# Residue replacements in an antibody Fv against a Pseudomonas Imm50 family immunity protein

The target was an Imm50 family immunity protein from Pseudomonas: MSVVRFMNPQALTAMYDEIPSFVGAEVLEVVFKQDGPSIFVRFMTKEKPLKKPSRWPSVYDVVHVQISFGAVEVLSFSKWGRGNIVLETSGFLLDGREGLRLNFENQCRLEFSYDWARVESINYGLIGEP

The starting Fv, numbered sequentially along each chain, was: VH: QVQLVQSGAEVKKPGSSVKVSCKASGYSFNKDTIHWVRQAPGQGLEWMGEILIPIDFTDYNQRFKGRVTITADESTSTAYMELSSLRSEDTAVYYCARQIDRPYGFLVIWGQGTLVTVSS VL: DIVMTQTPLSLSVTPGQPASISCRSSQSLYRKNVDTSLHWYLQKPGQSPQLLIYEVSKRFSGVPDRFSGSGSGTDFTLKISRVEAEDVGVYYCMQGTYSPYTFGQGTKLEIK

The predicted pose of the binder on its target:
């Protein structure tokens, strides 16, 4: 995700030092909102931060990062399914606007242009055992 | 209009603590980053730490390790900085400052400052 | 910690004349694909600091165009093309790239 210029990049760089790529992360949720229009994407990554919030437990499995994109125009969205593991994140320009392309190992593809991006939340997660 | 209003001046004895408040007249306080900066008399500015309210993350200048605690109360739109084990060299004006999202600036809105005097 | 060194520490300027303030960081503030978090503040007598220039060269809203910023890497400059009486105060550079964030020691500008 280093190809995205966030409105609040310190939300990631305070914890991770650099903005993570999220290659290998799973996208658990994509929410399209008419207001904006906007897209909210929730990534689940096993990449652990260098500095964690003090209120997080010492042992946790994953990190959930929710990112919103504003003033979006969806260009393609196809083959959403189970196991949407990010293979590639690519930036591009379309008519002077920034764009983002997410390709997933299950051949899912999400592509859109946007005016701004924001980190909405970062939280730890636990993967339960059977 | 967004403003930061800080608590009033305090006189403290060495070894005690001080807690300075910083109230935002606000809308989306839960989306803010609040920084604390101090200025000793006749001297420059020194960054003390920050709270990234959206992710509940605090980061401190290690010069103050163990003595500074920064918190926020979203229900009252108020940030707090507590400095413990006060020494005479902690006499300073303490500012809170609000970081606004890019590309609009960095530490754009400052509180009026709170003078803390530490004397025996 | 990154040390920010300002020169000069004091300026006395005749109104209408230019002024230039240098800020040097102890290590590069450059990060690939990230705008450089180098900022300039003015603290007028008896006031809180106010933002003048952010991200090296961007003027904050309402700041006169006689103020300009430039630089890269370790070397940064604030210029005032024509100093006015209202420009009196202490100027600080600040880096927000690497925690702990640090300020220069300040440059006091006075009218001669």
């Amino acid at each position: 995700m280093s190809v995205v210029r966030f409105m609040n990049p310190q939300a990631l760089t305070a914890m991770y030092d650099e903005i993570p790529s999220f290659v290998g992360a799973e996208v658990l949720e994509v929410v399209f909102k008419q207001d904006g229009p906007s897209i909210f994407v929730r990534f689940m990554t096993k990449e652990k931060p260098l500095k964690k919030p003090s209120r997080w437990p010492s042992v946790y499995d994953v990190v959930h990062v929710q990112i919103s994109f504003g003033a979006v125009e969806v260009l393609s969205f196809s083959k959403w399914g189970r196991g949407n593991i990010v293979l590639e994140t690519s930036g591009f320009l379309l008519d002077g606007r920034e764009g983002l392309r997410l390709n997933f190992e299950n051949q899912c593809r999400l592509e859109f242009s946007y005016d701004w991006a924001r980190v909405e939340s970062i939280n730890y997660g636990l993967i339960g055992e059977p | 209009q967004v403003q930061l209003v800080q608590s009033g001046a305090e006189v403290k004895k060495p070894g005690s603590s001080v807690k300075v408040s910083c109230k935002a007249s606000g809308y989306s306080f839960n989306k803010d980053t609040i920084h604390w900066v101090r200025q000793a008399p006749g001297q420059g500015l020194e960054w003390m730490g920050e709270i990234l309210i959206p992710i509940d993350f605090t980061d401190y200048n290690q010069r103050f390790k163990g003595r500074v605690t920064i918190t926020a109360d979203e229900s009252t739109s108020t940030a707090y900085m507590e400095l413990s084990s006060l020494r005479s060299e902690d006499t300073a004006v303490y500012y809170c400052a609000r970081q606004i999202d890019r590309p609009y600036g960095f530490l754009v809105i400052w509180g009026q400052g709170t003078l803390v005097t530490v004397s025996s | 910690d990154i040390v920010m060194t300002q020169t000069p520490l004091s300026l006395s300027v005749t109104p209408g004349q230019p002024a230039s303030i240098s800020c040097r960081s102890s290590q590069s503030l450059y990060r690939k694909n990230v705008d450089t978090s180098l900022h300039w503040y003015l603290q007028k007598p008896g006031q809180s600091p106010q933002l003048l220039i952010y991200e090296v060269s961007k003027r904050f809203s309402g700041v006169p165009d006689r103020f300009s910023g430039s630089g890269s890497g370790t070397d940064f400059t604030l210029k005032i093309s024509r100093v006015e009486a209202e420009d009196v105060g202490v100027y600080y550079c600040m880096q927000g790239t690497y925690s702990p964030y640090t300020f220069g020691q300040g440059t006091k500008l006075e009218i001669k």

Every structure and effect described here came from a computed prediction of the interface, not from measurement.

1. The first variant carried heavy-chain D101I, in CDR-H3. The aspartate had rested against target M7 and formed a salt bridge with target R118. The replacement was predicted to weaken binding greatly, and the starting Fv remained the running best. No reliable complex emerged, so there were no new contacts to inspect, and the cost of losing the charge could not be separated from that of fitting an isoleucine.

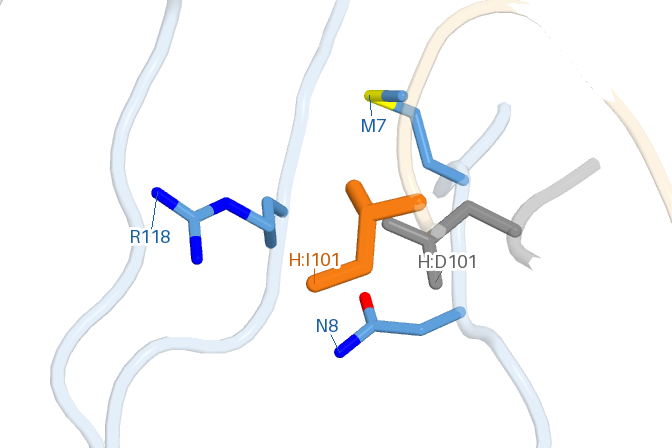
Heavy-chain D101I is shown with target M7, N8 and R118, with the old side chain in gray, the new one in orange and the target residues in blue. Only one of the repeated predictions is pictured each time, with dashes for its possible hydrogen bonds; the text counts only contacts that most of the models share.

2. Light-chain N33H changed a CDR-L1 asparagine that only grazed target S2 and R5. The calculation strongly disfavored it, and it was dropped. The Fv could not be placed on the target with confidence. Such faint original contacts did not explain so large an effect, although a bulkier side chain may have fitted poorly beside the target's N-terminus.

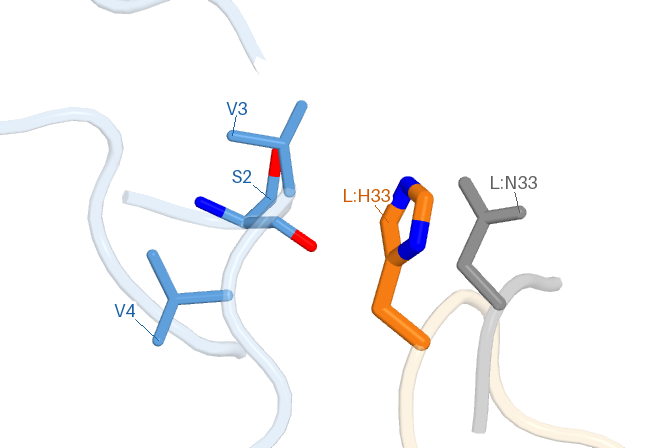
Light-chain N33H is shown beside target S2, V3 and V4.

3. Heavy-chain D101V returned to the aspartate that touched target M7 and paired with target R118. Predicted binding improved, and this became the running best. The valine kept the M7 contact and hydrogen-bonded to R118 through its backbone. Farther along the loop, heavy-chain P103 and Y104 met target W116, and Y104 hydrogen-bonded to target D115. Meanwhile, heavy-chain Q99 lost its hydrogen bond to target Q10, and heavy-chain R102 let go of target M7. The salt bridge was evidently dispensable, and the gain may have come from the loop settling against W116. The contacts did not reveal why isoleucine, only one carbon larger, had fared so differently.

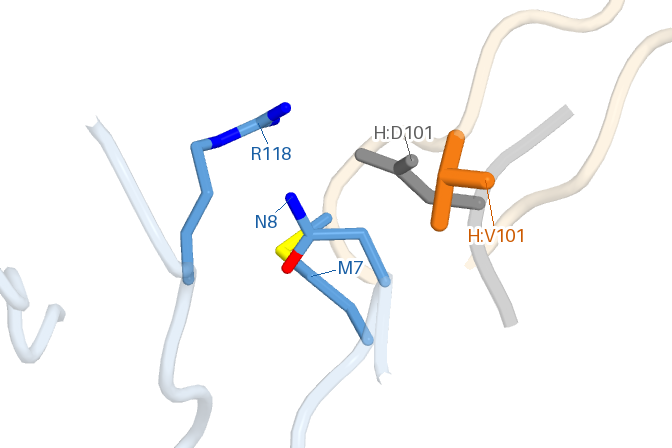
Heavy-chain D101V is shown with target M7, N8 and R118.

4. This variant combined heavy-chain P54F/V101E with light-chain Y30V. The CDR-H2 proline had brushed target E120 and S121, the valine had contacted target M7 and R118, and the CDR-L1 tyrosine had no lasting contact. The calculation favored the combination, and all three replacements were carried forward. Heavy-chain F54 lay against target A11, V119 and E120. Heavy-chain E101 touched target M7, hydrogen-bonded to N8 and restored a salt bridge to R118, while light-chain V30 stayed clear of the target. Some contacts lapsed, including heavy-chain I55 with target A11 and heavy-chain P103 with target W116. The aromatic ring plausibly covered surface that proline could not reach, and glutamate suited its polar neighbors, but no single replacement could be credited.

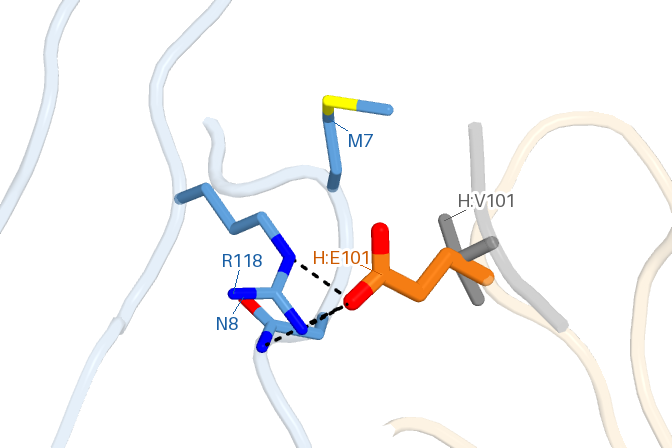
Heavy-chain V101E is shown with target M7, N8 and R118.

5. Heavy-chain D59T replaced a CDR-H2 aspartate that lay against target K51 in a salt bridge. Predicted binding was reduced, so the aspartate stayed. Threonine made no persistent contact with the target, probably because a short, neutral side chain could not hold the lysine as the carboxylate had.

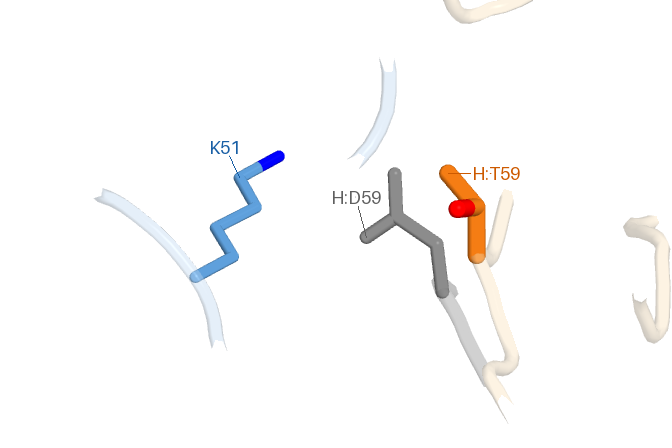
Heavy-chain D59T is shown with target K51.

6. Heavy-chain I55G altered a CDR-H2 residue nestled against target M15 and I122. It was expected to hurt binding severely and was not kept. The prediction gave no trustworthy arrangement of the complex. Glycine presumably left a hydrophobic patch unfilled, and it may also have loosened the loop.

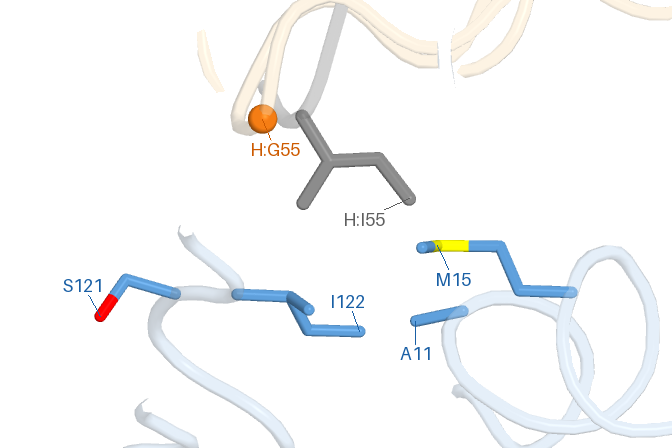
Heavy-chain I55G is shown among target A11, M15, S121 and I122.

7. Heavy-chain L107M exchanged a CDR-H3 leucine that had no sustained contact with the target. The replacement was predicted to strengthen binding and joined the running best. Methionine did not engage the target either, but heavy-chain I55 regained target A11, and heavy-chain P103 settled against target M7 and W116. Heavy-chain E101 lost its salt bridge to target R118, and heavy-chain R102 lost contact with target M7. The benefit was probably indirect, perhaps from altered packing within the Fv that shifted the loops.

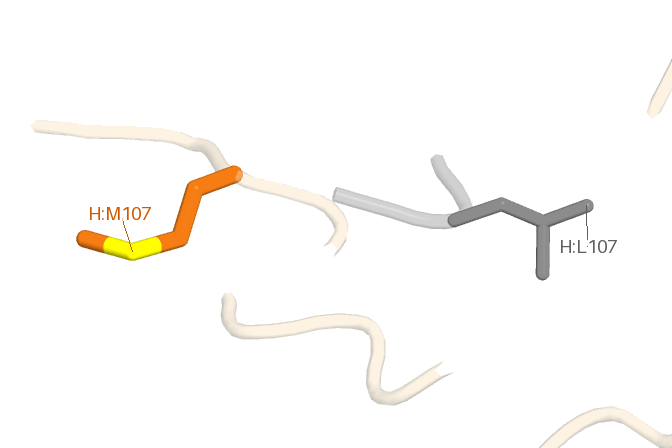
Heavy-chain L107M is shown with the old binder laid onto the new pose and no target residue close enough to draw.

8. Light-chain R31T changed a CDR-L1 arginine that leaned on target T13, hydrogen-bonded to the backbone of target D17 and formed salt bridges with D17 and E18. The calculation disfavored it, leaving the running best as it was. Threonine merely touched E18, and heavy-chain P103 came away from target M7 and W116. Although heavy-chain E101 recovered its salt bridge, this acidic target loop seemed to need a long, positively charged partner.

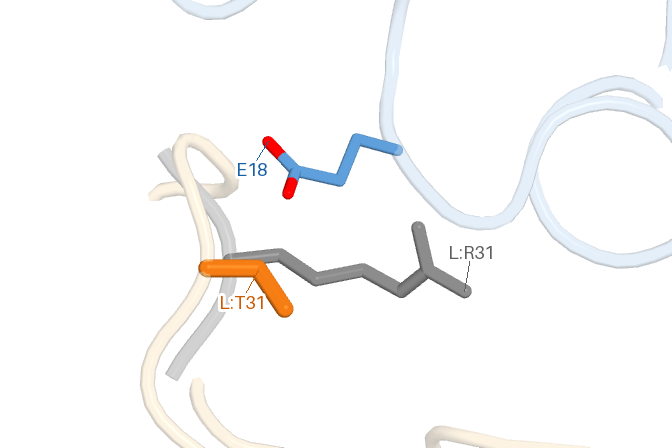
Light-chain R31T is shown near target E18, with the old binder laid onto the new pose.

9. Light-chain D35G replaced the CDR-L1 aspartate that sat against target R5 and paired with its charge. It was predicted to weaken binding and was set aside. Glycine made no stable contact, light-chain V34 lost target P9, and heavy-chain P103 again left target M7 and W116. Gains elsewhere, including a hydrogen bond from heavy-chain Q99 to target Q10, did not compensate. The charge pair likely helped to hold this part of CDR-L1 against the target.

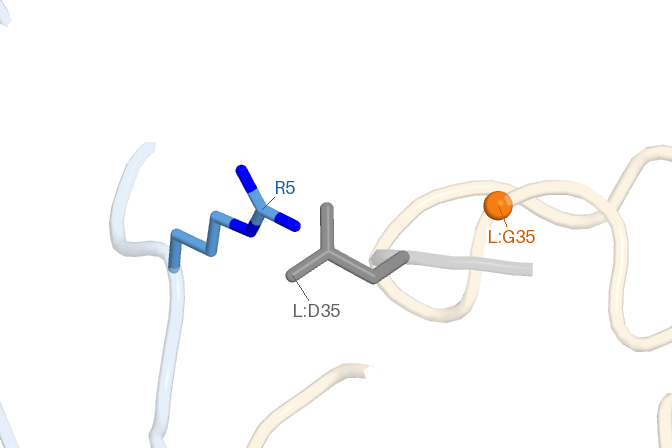
Light-chain D35G is shown with target R5.

10. Heavy-chain E101S was combined with light-chain R31K/Y101H. The glutamate had touched target N8, the arginine had engaged target T13, D17 and E18, and the CDR-L3 tyrosine had skimmed target Q10. Predicted binding was essentially unchanged, and the running best stood. The serine contacted target M7 and N8, hydrogen-bonding to the M7 backbone and, through its own backbone, to target R118. The lysine kept the hydrogen bond and salt bridge to D17, while the histidine had no regular contact. Lysine appeared to do much of arginine's job, though gains and losses among the replacements could have cancelled.

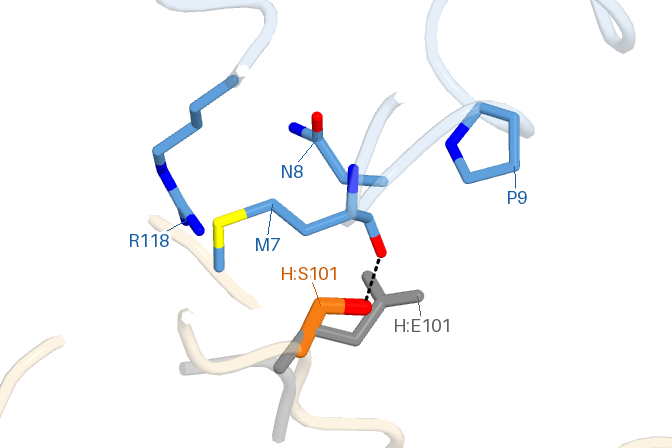
Heavy-chain E101S is shown with target M7, N8, P9 and R118.

11. Heavy-chain F54H came with light-chain R31H/N33L. The phenylalanine had covered target A11, V119 and E120, and the arginine had held target T13, D17 and E18. The asparagine by then hydrogen-bonded to the backbone of target S2. Predicted binding fell sharply, and the variant was discarded. Without a dependable complex, the cause remained uncertain. Histidine is more polar than phenylalanine and, unlike arginine, mostly uncharged, while leucine's side chain cannot hydrogen-bond, so any of the three could have contributed.

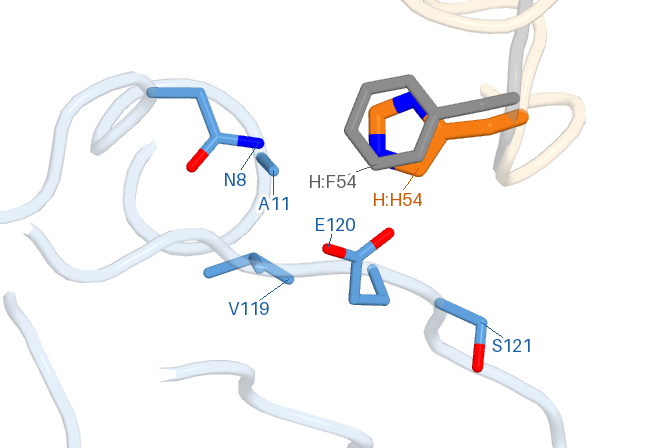
Heavy-chain F54H is shown with target N8, A11, V119, E120 and S121.

12. Heavy-chain L52D/F54L was paired with light-chain N33L. Both heavy-chain residues had rested on target A11, the phenylalanine also reaching V119 and E120, and the asparagine had bonded to the target S2 backbone. The calculation heavily disfavored the set, and none of it was kept. No convincing binding mode was found. A carboxylate beside the nonpolar A11 may have been costly. Every variant that replaced light-chain N33 had also fared very poorly, though N33L was never tested alone.

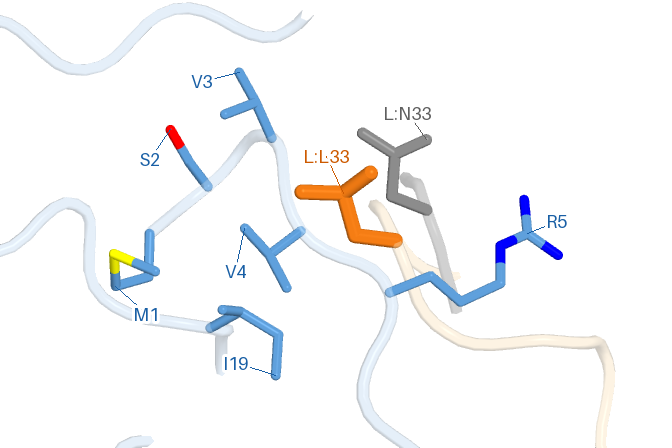
Light-chain N33L is shown beside target M1 through R5 and I19.

13. Heavy-chain F57N/E101D was joined by light-chain G96D. The CDR-H2 phenylalanine had lain among target A14, M15, K51, K52 and P53. The glutamate had touched target N8, and the CDR-L3 glycine's backbone had hydrogen-bonded to target Q10. The combination was expected to hurt binding greatly and was not adopted. The modelled complex was too uncertain to read. Losing the aromatic ring or crowding the glycine site seemed likelier causes than the aspartate at heavy-chain 101, which the starting Fv had accommodated.

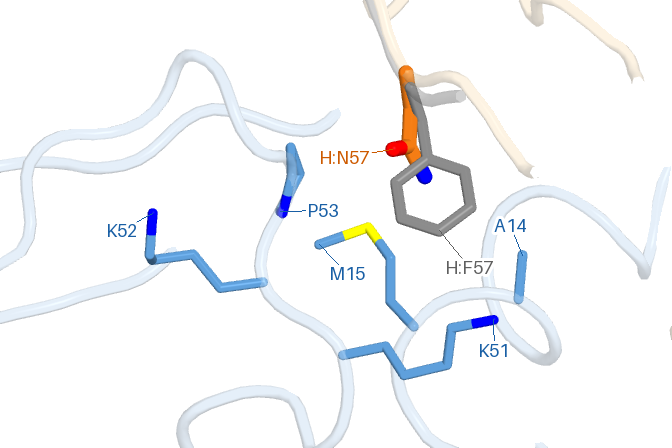
Heavy-chain F57N is shown among target A14, M15, K51, K52 and P53.

14. Heavy-chain E50L accompanied light-chain R31N/S37L. The glutamate and serine had each made only glancing contact with target Q10, whereas the arginine had engaged target T13, D17 and E18. Predicted binding was reduced, and the running best was retained. Neither leucine held on to the target, and the asparagine scarcely reached D17. Heavy-chain I55 also slipped from target A11 and S121. The result was consistent with a need for positive charge at light-chain 31, although the leucines may have shared the blame.

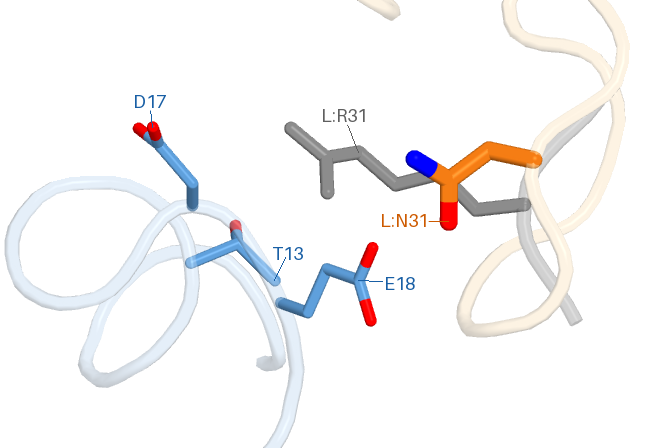
Light-chain R31N is shown with target T13, D17 and E18.

15. Heavy-chain F57Y added a hydroxyl to the ring that lay among target A14, M15, K51, K52 and P53. The calculation disfavored it, so phenylalanine stayed. Tyrosine still touched A14, M15 and K51 and gained a hydrogen bond to the A14 backbone, but it lost K52 and P53. Contacts around target Q10 were also rearranged. Accommodating the hydroxyl probably shifted the ring, costing more in packing than the hydrogen bond returned.

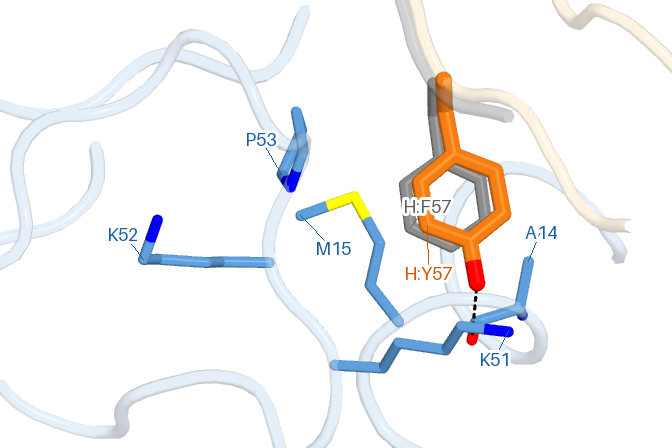
Heavy-chain F57Y is shown among target A14, M15, K51, K52 and P53.

The best design overall was variant 7, with predicted binding greatly improved over the start. It carried heavy-chain P54F/D101E/L107M and light-chain Y30V: VH: QVQLVQSGAEVKKPGSSVKVSCKASGYSFNKDTIHWVRQAPGQGLEWMGEILIFIDFTDYNQRFKGRVTITADESTSTAYMELSSLRSEDTAVYYCARQIERPYGFMVIWGQGTLVTVSS VL: DIVMTQTPLSLSVTPGQPASISCRSSQSLVRKNVDTSLHWYLQKPGQSPQLLIYEVSKRFSGVPDRFSGSGSGTDFTLKISRVEAEDVGVYYCMQGTYSPYTFGQGTKLEIK

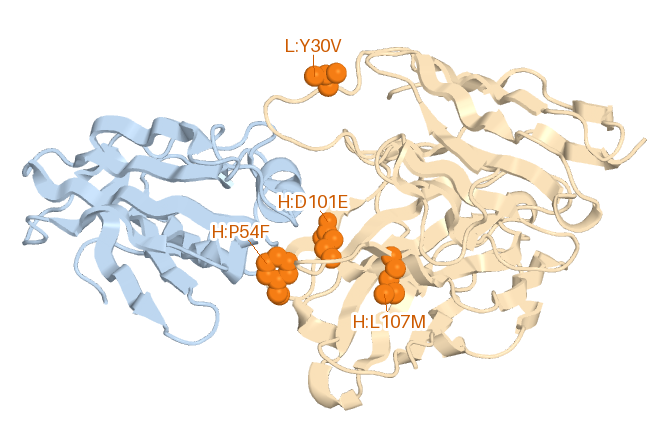
The whole final complex is shown with the target in pale blue, the binder in pale orange and the side chains that differ from the start as orange spheres.

Against this target, the predictions favored a hydrophobic CDR-H2. Heavy-chain L52, F54 and I55 covered the surface formed by target A11 and V119 through I122, and heavy-chain F57 sat between target A14 and M15 and the K51 to P53 loop. Removing the side chain at heavy-chain 55 was strongly disfavored, and even an added hydroxyl at 57 was expected to hurt.

Around that core, the predictions favored complementary charges: acids at heavy-chain 59 and light-chain 35 for target K51 and R5, and a long basic side chain at light-chain 31 for target D17 and E18. Short neutral replacements at these sites reduced predicted binding, and light-chain 33 was best left as asparagine beside the target's N-terminus.

In CDR-H3, the calculation accepted aspartate, valine or, alongside other replacements, glutamate or serine at heavy-chain 101. It did not require a salt bridge there, yet it strongly disfavored isoleucine. It also preferred methionine to leucine at heavy-chain 107, possibly because this helped to seat heavy-chain P103 against target M7 and W116.